# Side-chain swaps in a minibinder against ribosomal protein bS6

The target is the bacterial small ribosomal subunit protein bS6.

Target sequence: MRKYEVLYIIRPEVDEEARKALVERFNKVLTDNGGTVEKTTEMGKRRFAYEINDMREGFYVLLNVTAEPAATKELDRLMKISDDIVRLMITKDEK

Starting minibinder: NEEEEEIELRLNFMPGLIEAMEDLAKKIKDPELRREAEEIIRESKSKLEKARKDGKISVKELDKVLRKMIRIFVRAEELREEDKKQ

Modelled complex:
Amino acid sequence: MRKYEVLYIIRPEVDEEARKALVERFNKVLTDNGGTVEKTTEMGKRRFAYEINDMREGFYVLLNVTAEPAATKELDRLMKISDDIVRLMITKDEK
Amino acid sequence: NEEEEEIELRLNFMPGLIEAMEDLAKKIKDPELRREAEEIIRESKSKLEKARKDGKISVKELDKVLRKMIRIFVRAEELREEDKKQ
Repeated sequence: MRKYEVLYIIRPEVDEEARKALVERFNKVLTDNGGTVEKTTEMGKRRFAYEINDMREGFYVLLNVTAEPAATKELDRLMKISDDIVRLMITKDEK
Repeated sequence: NEEEEEIELRLNFMPGLIEAMEDLAKKIKDPELRREAEEIIRESKSKLEKARKDGKISVKELDKVLRKMIRIFVRAEELREEDKKQ
């Protein structure tokens, strides 16, 4: 098991109800694959440095995760094909 | 080339994280944690400005400031959740 920090951005047009469902869905991907979501932190709507798909802002979500690499790889795959995820960054905690 | 992509990804996220930290710092009641948040905001802005100027920043350098911001954000949110339960 390794520790990961997952930071992702949800499209600004996704309303609050749909956004909460989306966060729950991706958290479930990790837990269904043997991981643990230690903490979910929604940071609110924030601006990007560069425009992405004509968007300059989106909802930042942070996950603190303990999982096998395979679980984070599956999360990465599913987020990248989702129409609602603008950008994704997964970093491994170094120790 | 691969490192350049990882650098750009991190730089793209940074303005939003800094903005989130600035908003959070205004709400932190613990003076020690607030000072820590203000220090990392300053450091993060400096790293971002350096990266814009000469492009000589490593993924490792960016990850250090990003990780510090994330850790403070999480801790501050935990303290707020405790206050709400009371």

All structures and binding changes here come from a computer model's assessment of each mutant's interface, not from measurement.

## 1. Val74 to Thr and Glu81 to Ile

Swapping Val74 to Thr and Glu81 to Ile in the binder's third helix leaves computed binding about level. Threonine, similar in shape to valine, rests against target Lys39 as before, while Ile81 gives up only a marginal contact with that lysine. The starting design remains the running best.

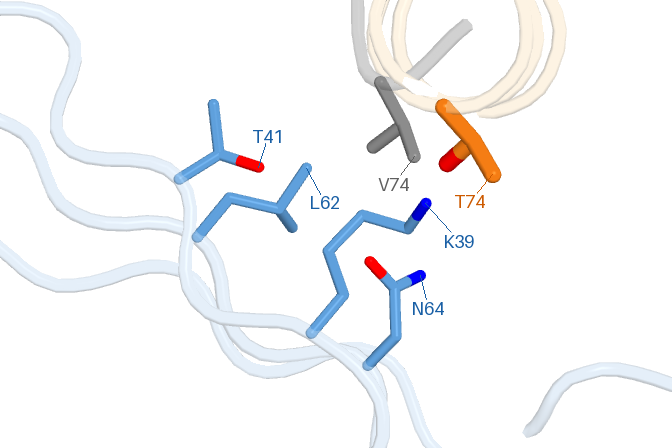
Val74 to Thr near target Lys39, Thr41, Leu62 and Asn64, with the old side chain gray, the new one orange and target residues blue. In every panel, a dashed line is a polar contact in that particular model; the description keeps to bonds found in a majority of the models.

## 2. Leu17 to Val and Leu24 to Ile

Changing Leu17 to Val and Leu24 to Ile in the binder's first helix is predicted to stabilize the complex greatly. Leu17 lies against target Leu7, Met43 and Tyr60, whereas valine keeps only Tyr60. Position 24 has no lasting target contact in either form.

Binder Phe13 trades target Leu7, Tyr8 and Leu88 for Phe48, binder Glu6 reaches target Lys92, and binder Arg10 hydrogen-bonds to the backbone of target Ile90. The smaller valine may let the helix settle better, though neither swap is tested alone. Both carry forward in the new running best.

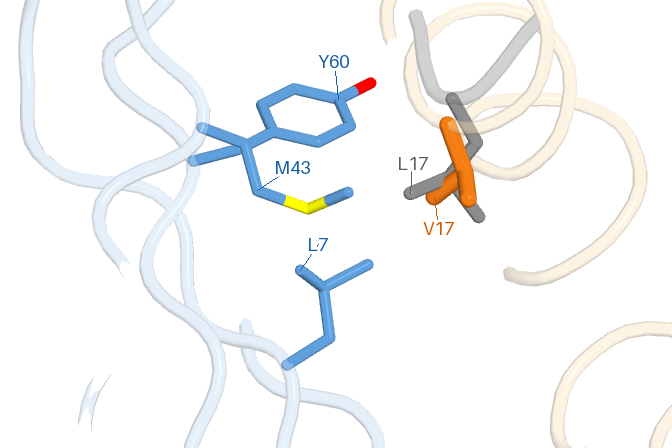
Leu17 to Val beside target Leu7, Met43 and Tyr60.

## 3. Asn12 to Gln

With binder Asn12 swapped to Gln in the first helix, computed binding goes down. Asn12 hydrogen-bonds to the backbone of target loop residues Ala49 and Tyr50. Glutamine, one carbon longer, still touches Tyr50 but bonds to target Arg87 instead, which probably loosens the hold on the loop. Asn12 stays.

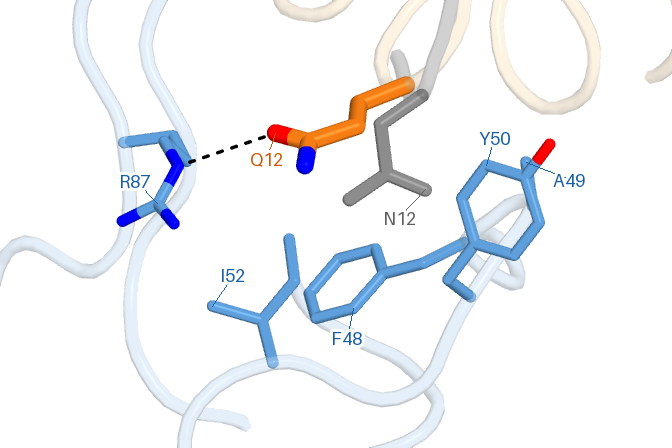
Asn12 to Gln among target Phe48, Ala49, Tyr50, Ile52 and Arg87.

## 4. Gly16 to Gln

Swapping binder Gly16 to Gln is predicted to weaken binding sharply. This first-helix glycine only grazes target Arg46, Arg47 and Tyr60. Glutamine reaches target Arg56 and hydrogen-bonds to Tyr60, but the binder shifts and its Glu8 loses target Tyr50. There seems to be little room for a side chain here, and the running best is unchanged.

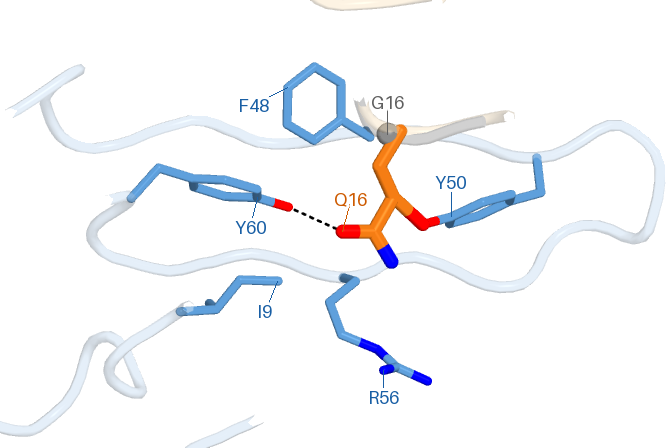
Gly16 to Gln near target Phe48, Tyr50, Arg56 and Tyr60, with the old binder laid onto the new pose.

## 5. Leu9 to Ala and Glu77 to Ser

The mutant carrying Leu9 to Ala and Glu77 to Ser is much less likely to bind, by the model. In the binder's first helix, Leu9 covers target Arg87 and Met89, while alanine reaches only Arg87. Third-helix position 77 skims target Thr41 either way. Lost hydrophobic cover on Met89 is the likelier cause, although the swaps are not separated. Neither is kept.

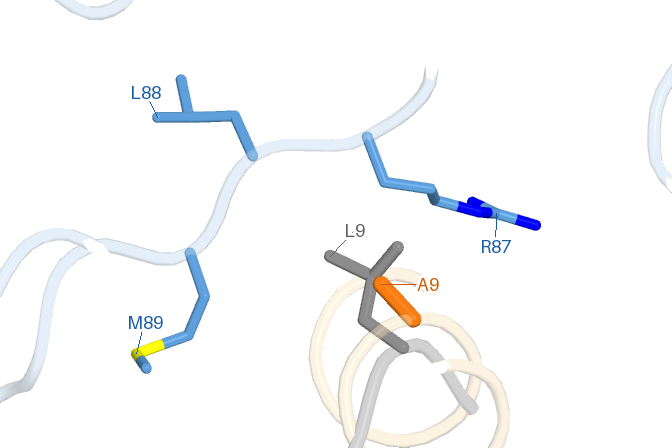
Leu9 to Ala beside target Arg87, Leu88 and Met89.

## 6. Leu66 to Gln

Computed binding falls steeply when Leu66 changes to Gln in the binder's third helix. Leucine only brushes target Thr91, and glutamine lightly touches target Leu7, Met89 and Thr91. These faint contacts explain little, but a polar amide in greasy surroundings may disturb the neighboring helix, where binder Phe13 stops packing against target Tyr60. Leu66 stays.

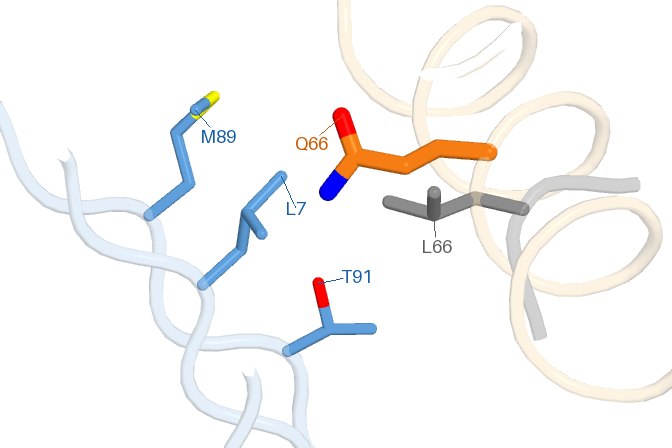
Leu66 to Gln near target Leu7, Met89 and Thr91.

## 7. Arg10 to Leu and Asp23 to Leu

Together, binder swaps Arg10 to Leu and Asp23 to Leu are predicted to destabilize the complex severely. In the running best's first helix, Arg10 leans on target Met89 and bonds to the backbone of target Ile90, while Asp23 forms a salt bridge with target Arg46. Leucine can supply neither polar interaction, a plausible cause, but the mutant has no reliable placement to inspect. Both swaps are dropped.

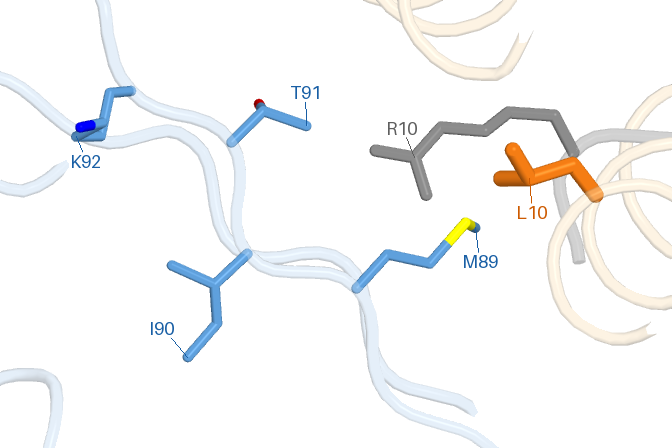
Arg10 to Leu with target Met89, Ile90, Thr91 and Lys92.

## 8. Leu11 to Phe

Changing first-helix Leu11 to Phe makes the binder far less likely to bind, by the model. Leucine has only a glancing contact with target Ala49, and the mutant's position on the target is uncertain, so contacts do not explain the result. The running best keeps Leu11.

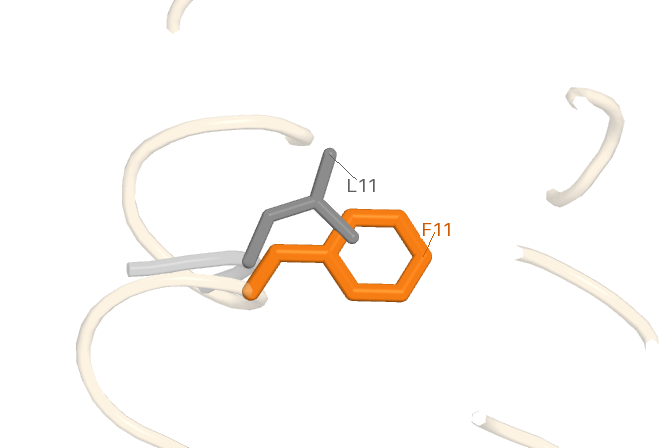
Leu11 to Phe, with no target residue close enough to be drawn.

## 9. Glu8 to Asp and Phe13 to Gly

Swapping Glu8 to Asp and Phe13 to Gly in the binder's first helix sends computed binding far down. Glu8 hydrogen-bonds to target Tyr50, and Phe13 nestles among target Ile9, Phe48, Ile52, Tyr60, Arg87 and Met89. The model cannot place the mutant with confidence. Glycine presumably empties that pocket and loosens the helix, while the shorter aspartate may add to the loss. Neither is kept.

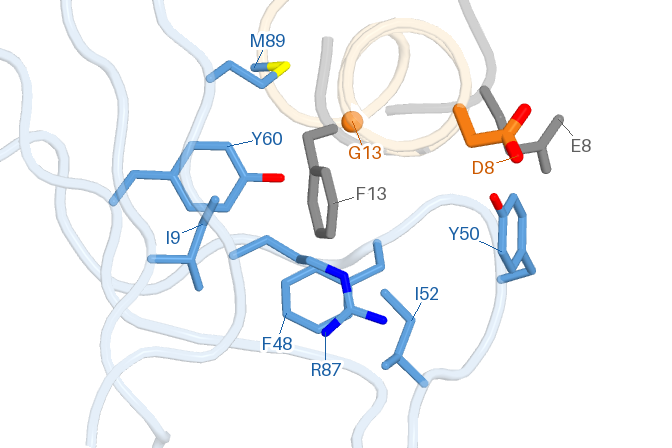
Phe13 to Gly and Glu8 to Asp, laid onto the earlier design's pose, near target Ile9, Phe48, Tyr50, Tyr60 and Met89.

## 10. Gly16 to Asp and Ile70 to Asn

The binder swaps Gly16 to Asp and Ile70 to Asn are predicted to weaken binding greatly. Unlike glycine, Asp16 presses on target Phe48 and forms a salt bridge with target Arg87. Third-helix Asn70 keeps isoleucine's contacts with target Glu5 and Leu62 and adds a hydrogen bond to Glu5. However, the binder moves and its Glu8 again loses target Tyr50, suggesting that new polar bonds cannot repay the displacement. Both are discarded.

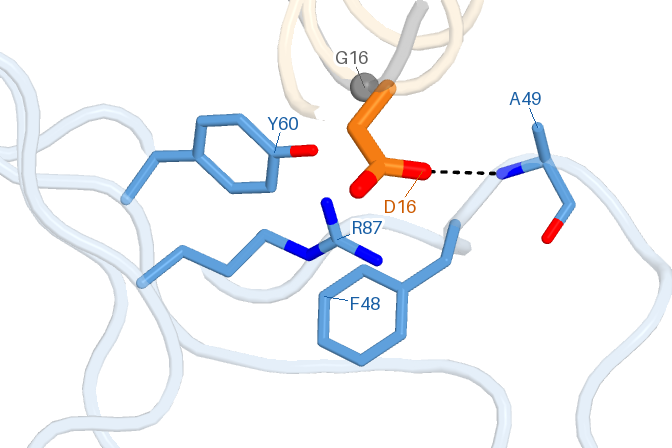
Gly16 to Asp near target Phe48, Ala49, Tyr60 and Arg87, with the old binder laid onto the new pose.

## 11. Glu8 to Leu and Asn12 to Ile

Computed binding drops with binder Glu8 changed to Leu and Asn12 to Ile. Leu8 lacks glutamate's hydrogen bond to target Tyr50 and finds no steady partner. Ile12 keeps the main-chain bond to target Ala49 and touches target Tyr50, Ile52 and Arg87, but its side chain cannot bond to the loop. The added packing apparently fails to offset the lost polar contacts, and the running best stands.

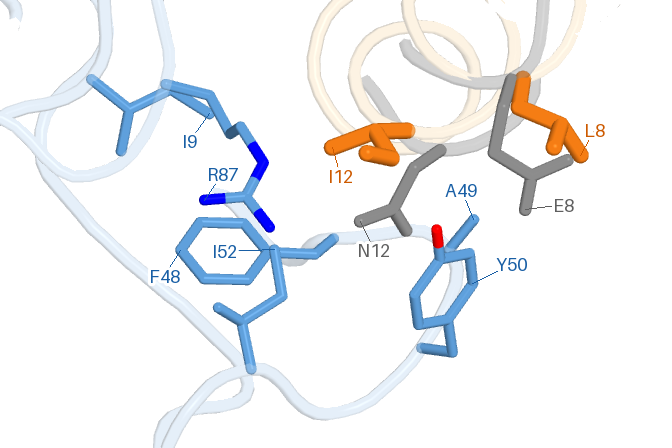
Asn12 to Ile and Glu8 to Leu among target Ala49, Tyr50, Ile52 and Arg87.

## 12. Gly16 to Ser

Binder Gly16 to Ser is predicted to destabilize the complex heavily. Like glycine, serine makes only faint contacts, now with target Phe48, Ala49, Tyr50 and Tyr60. Meanwhile binder Glu8 loses target Tyr50 and binder Leu9 loses target Arg87. Even a small side chain seems to prevent the helix from seating closely, so Gly16 stays.

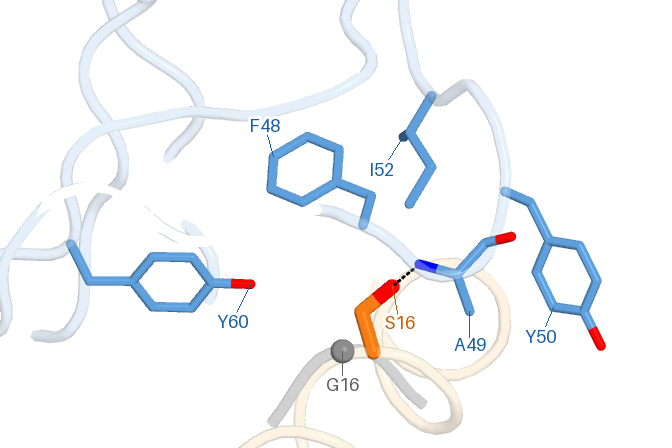
Gly16 to Ser near target Phe48, Ala49, Tyr50 and Tyr60, with the old binder laid onto the new pose.

## 13. Lys60 to His

With Lys60 swapped to His in its third helix, the binder is about as likely to bind, by the model. Lysine skims target Glu94, and histidine skims Glu94 and Lys95 at the end of the target chain. This peripheral site probably contributes little, and the swap is not carried forward.

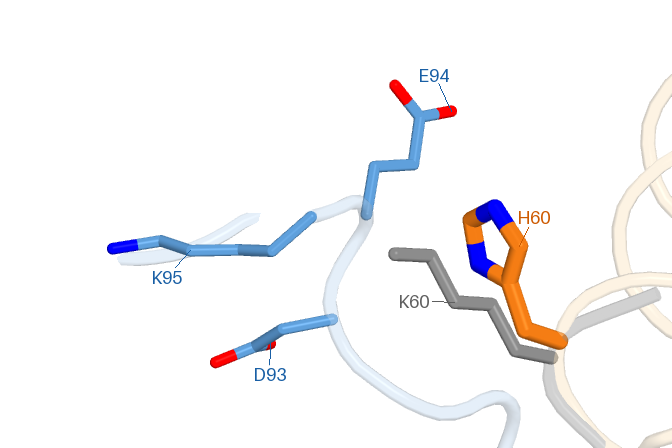
Lys60 to His beside target Asp93, Glu94 and Lys95.

## 14. Asn12 to Ser and Glu19 to Phe

Changing Asn12 to Ser and Glu19 to Phe in the binder's first helix is predicted to weaken binding sharply. Ser12 bonds to target Arg87 in place of Ala49 and Tyr50. Position 19 leaves target Arg46 for Phe48, Ile52 and Met55, and the binder is repositioned. Either swap could be responsible, since each gives up an existing attachment. Neither is kept.

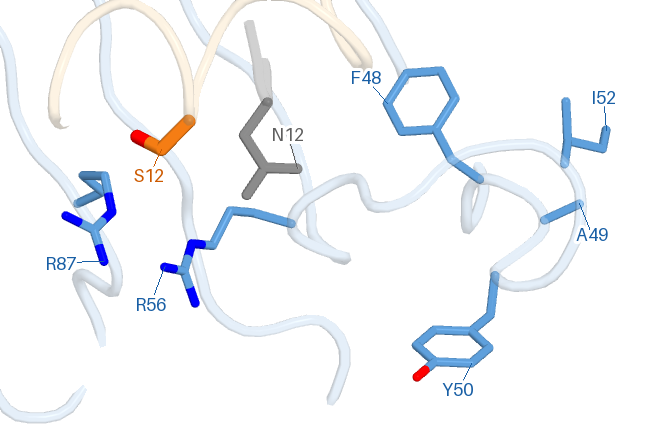
Asn12 to Ser near target Ala49, Tyr50, Ile52 and Arg87.

## 15. Asn12 to Phe

When binder Asn12 is swapped to Phe, computed binding goes up. Asparagine's side-chain bonds disappear, but the main-chain bond to target Ala49 survives, and the ring fits among target Ile9, Phe48, Tyr50, Ile52 and Arg87. Binder Glu8 also gains a salt bridge with target Arg87. The ring likely fills this largely hydrophobic hollow more fully than isoleucine, which misses target Ile9 and Phe48. This mutant becomes the running best.

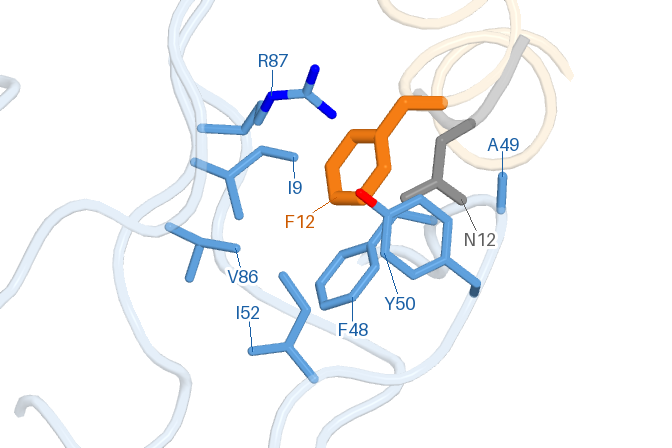
Asn12 to Phe among target Ile9, Phe48, Ala49, Tyr50, Ile52 and Arg87.

## 16. Glu77 to Lys

Binder Glu77 to Lys is predicted to leave the complex about as stable as before. The third-helix glutamate has no persistent target contact, while lysine hydrogen-bonds to the backbone of target Glu42. A bond at the rim may gain little over bonding to water. The running best retains Glu77.

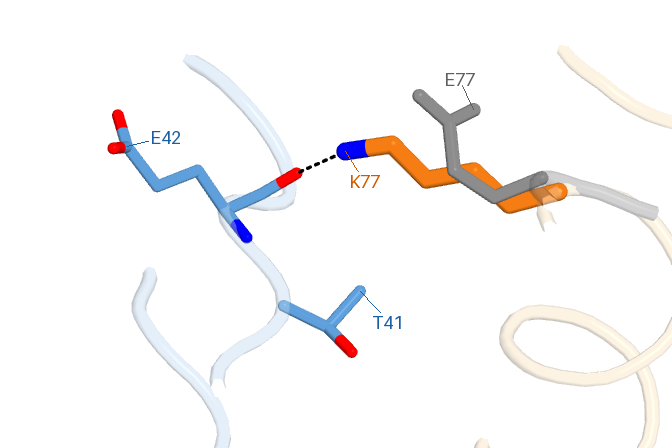
Glu77 to Lys beside target Thr41 and Glu42.

## 17. Arg10 to Tyr

Swapping Arg10 to Tyr leaves the binder less likely to bind, by the model. Both side chains lie against target Met89, so the contacts offer no clear explanation. Arginine's charge or flexibility may matter here, and it stays.

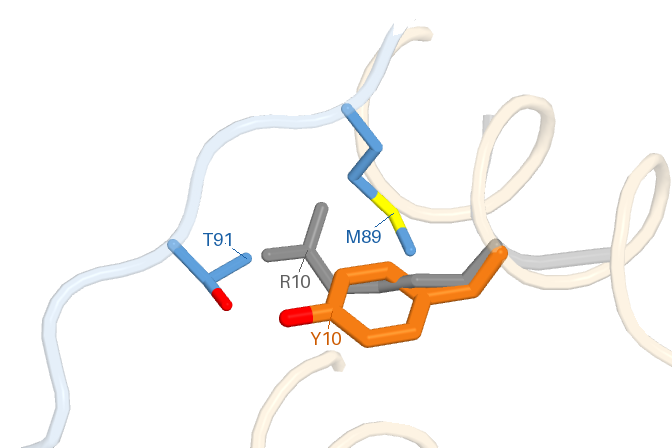
Arg10 to Tyr beside target Met89 and Thr91.

## 18. Arg10 to Phe and Phe12 to Ile

Binder Arg10 to Phe with Phe12 to Ile is predicted to destabilize the complex greatly. Phe10 still touches target Met89, but Ile12 loses target Ile9, Phe48 and the main-chain bond to Ala49. Binder Glu8 and Glu19 lose their salt bridges, and binder Gly16 loses its backbone bond to target Arg47. Earlier mutants suggest that both swaps could contribute. Neither is kept.

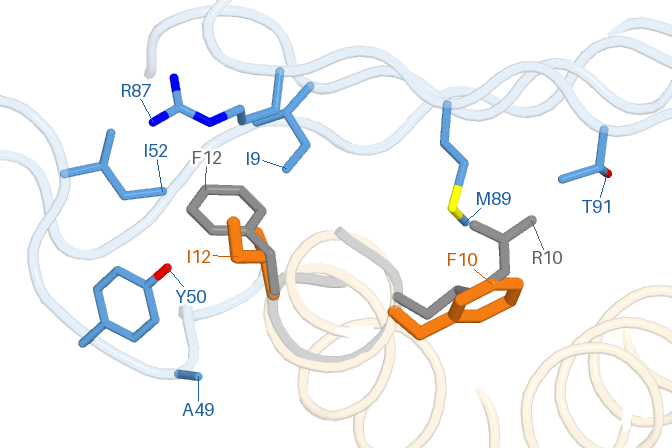
Phe12 to Ile and Arg10 to Phe near target Ile9, Ala49, Tyr50, Ile52, Arg87 and Met89.

## The final design and what the target wants

The best design overall is mutant 15, combining Asn12 to Phe, Leu17 to Val and Leu24 to Ile. Its computed binding is far above that of the start, and its interface is predicted with confidence.

Final sequence: NEEEEEIELRLFFMPGVIEAMEDIAKKIKDPELRREAEEIIRESKSKLEKARKDGKISVKELDKVLRKMIRIFVRAEELREEDKKQ

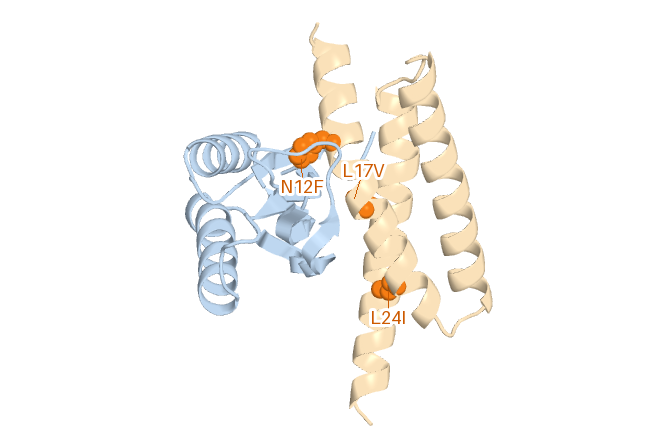
The final complex, with the target pale blue, the binder pale orange and side chains that differ from the start as orange spheres.

The predictions favor adjacent aromatic rings on the binder's first helix. Phe12 sits by target Ile9 and the loop holding Phe48, Tyr50 and Ile52, while Phe13 covers the target's strands around Leu7, Ile9, Tyr60 and Met89. Next to the rings, the binder does best with glycine at 16, whose backbone bonds to target Arg47, and with a compact Val17, tested only alongside Ile24.

Around this core, binder Leu9 and Arg10 cover target Met89, and acidic side chains meet the target's arginines: binder Glu8 pairs with Arg87, and binder Glu19 and Asp23 with Arg46. On the binder's third helix, Ile70 and Phe73 lie against target Leu62 and Met43 respectively, and Arg67 and Arg71 pair with target Asp93, though no mutant isolates these contacts.

The predictions argue against adding a side chain at binder position 16, putting an aromatic ring at 10 or 11, making Leu66 polar, or shrinking the hydrophobic side chains at 9, 12 and 13, although the evidence on shrinking comes from paired swaps. The swaps tried at peripheral positions 60, 74, 77 and 81 change little. New hydrogen bonds or salt bridges bring no predicted benefit when the binder shifts out of its seat.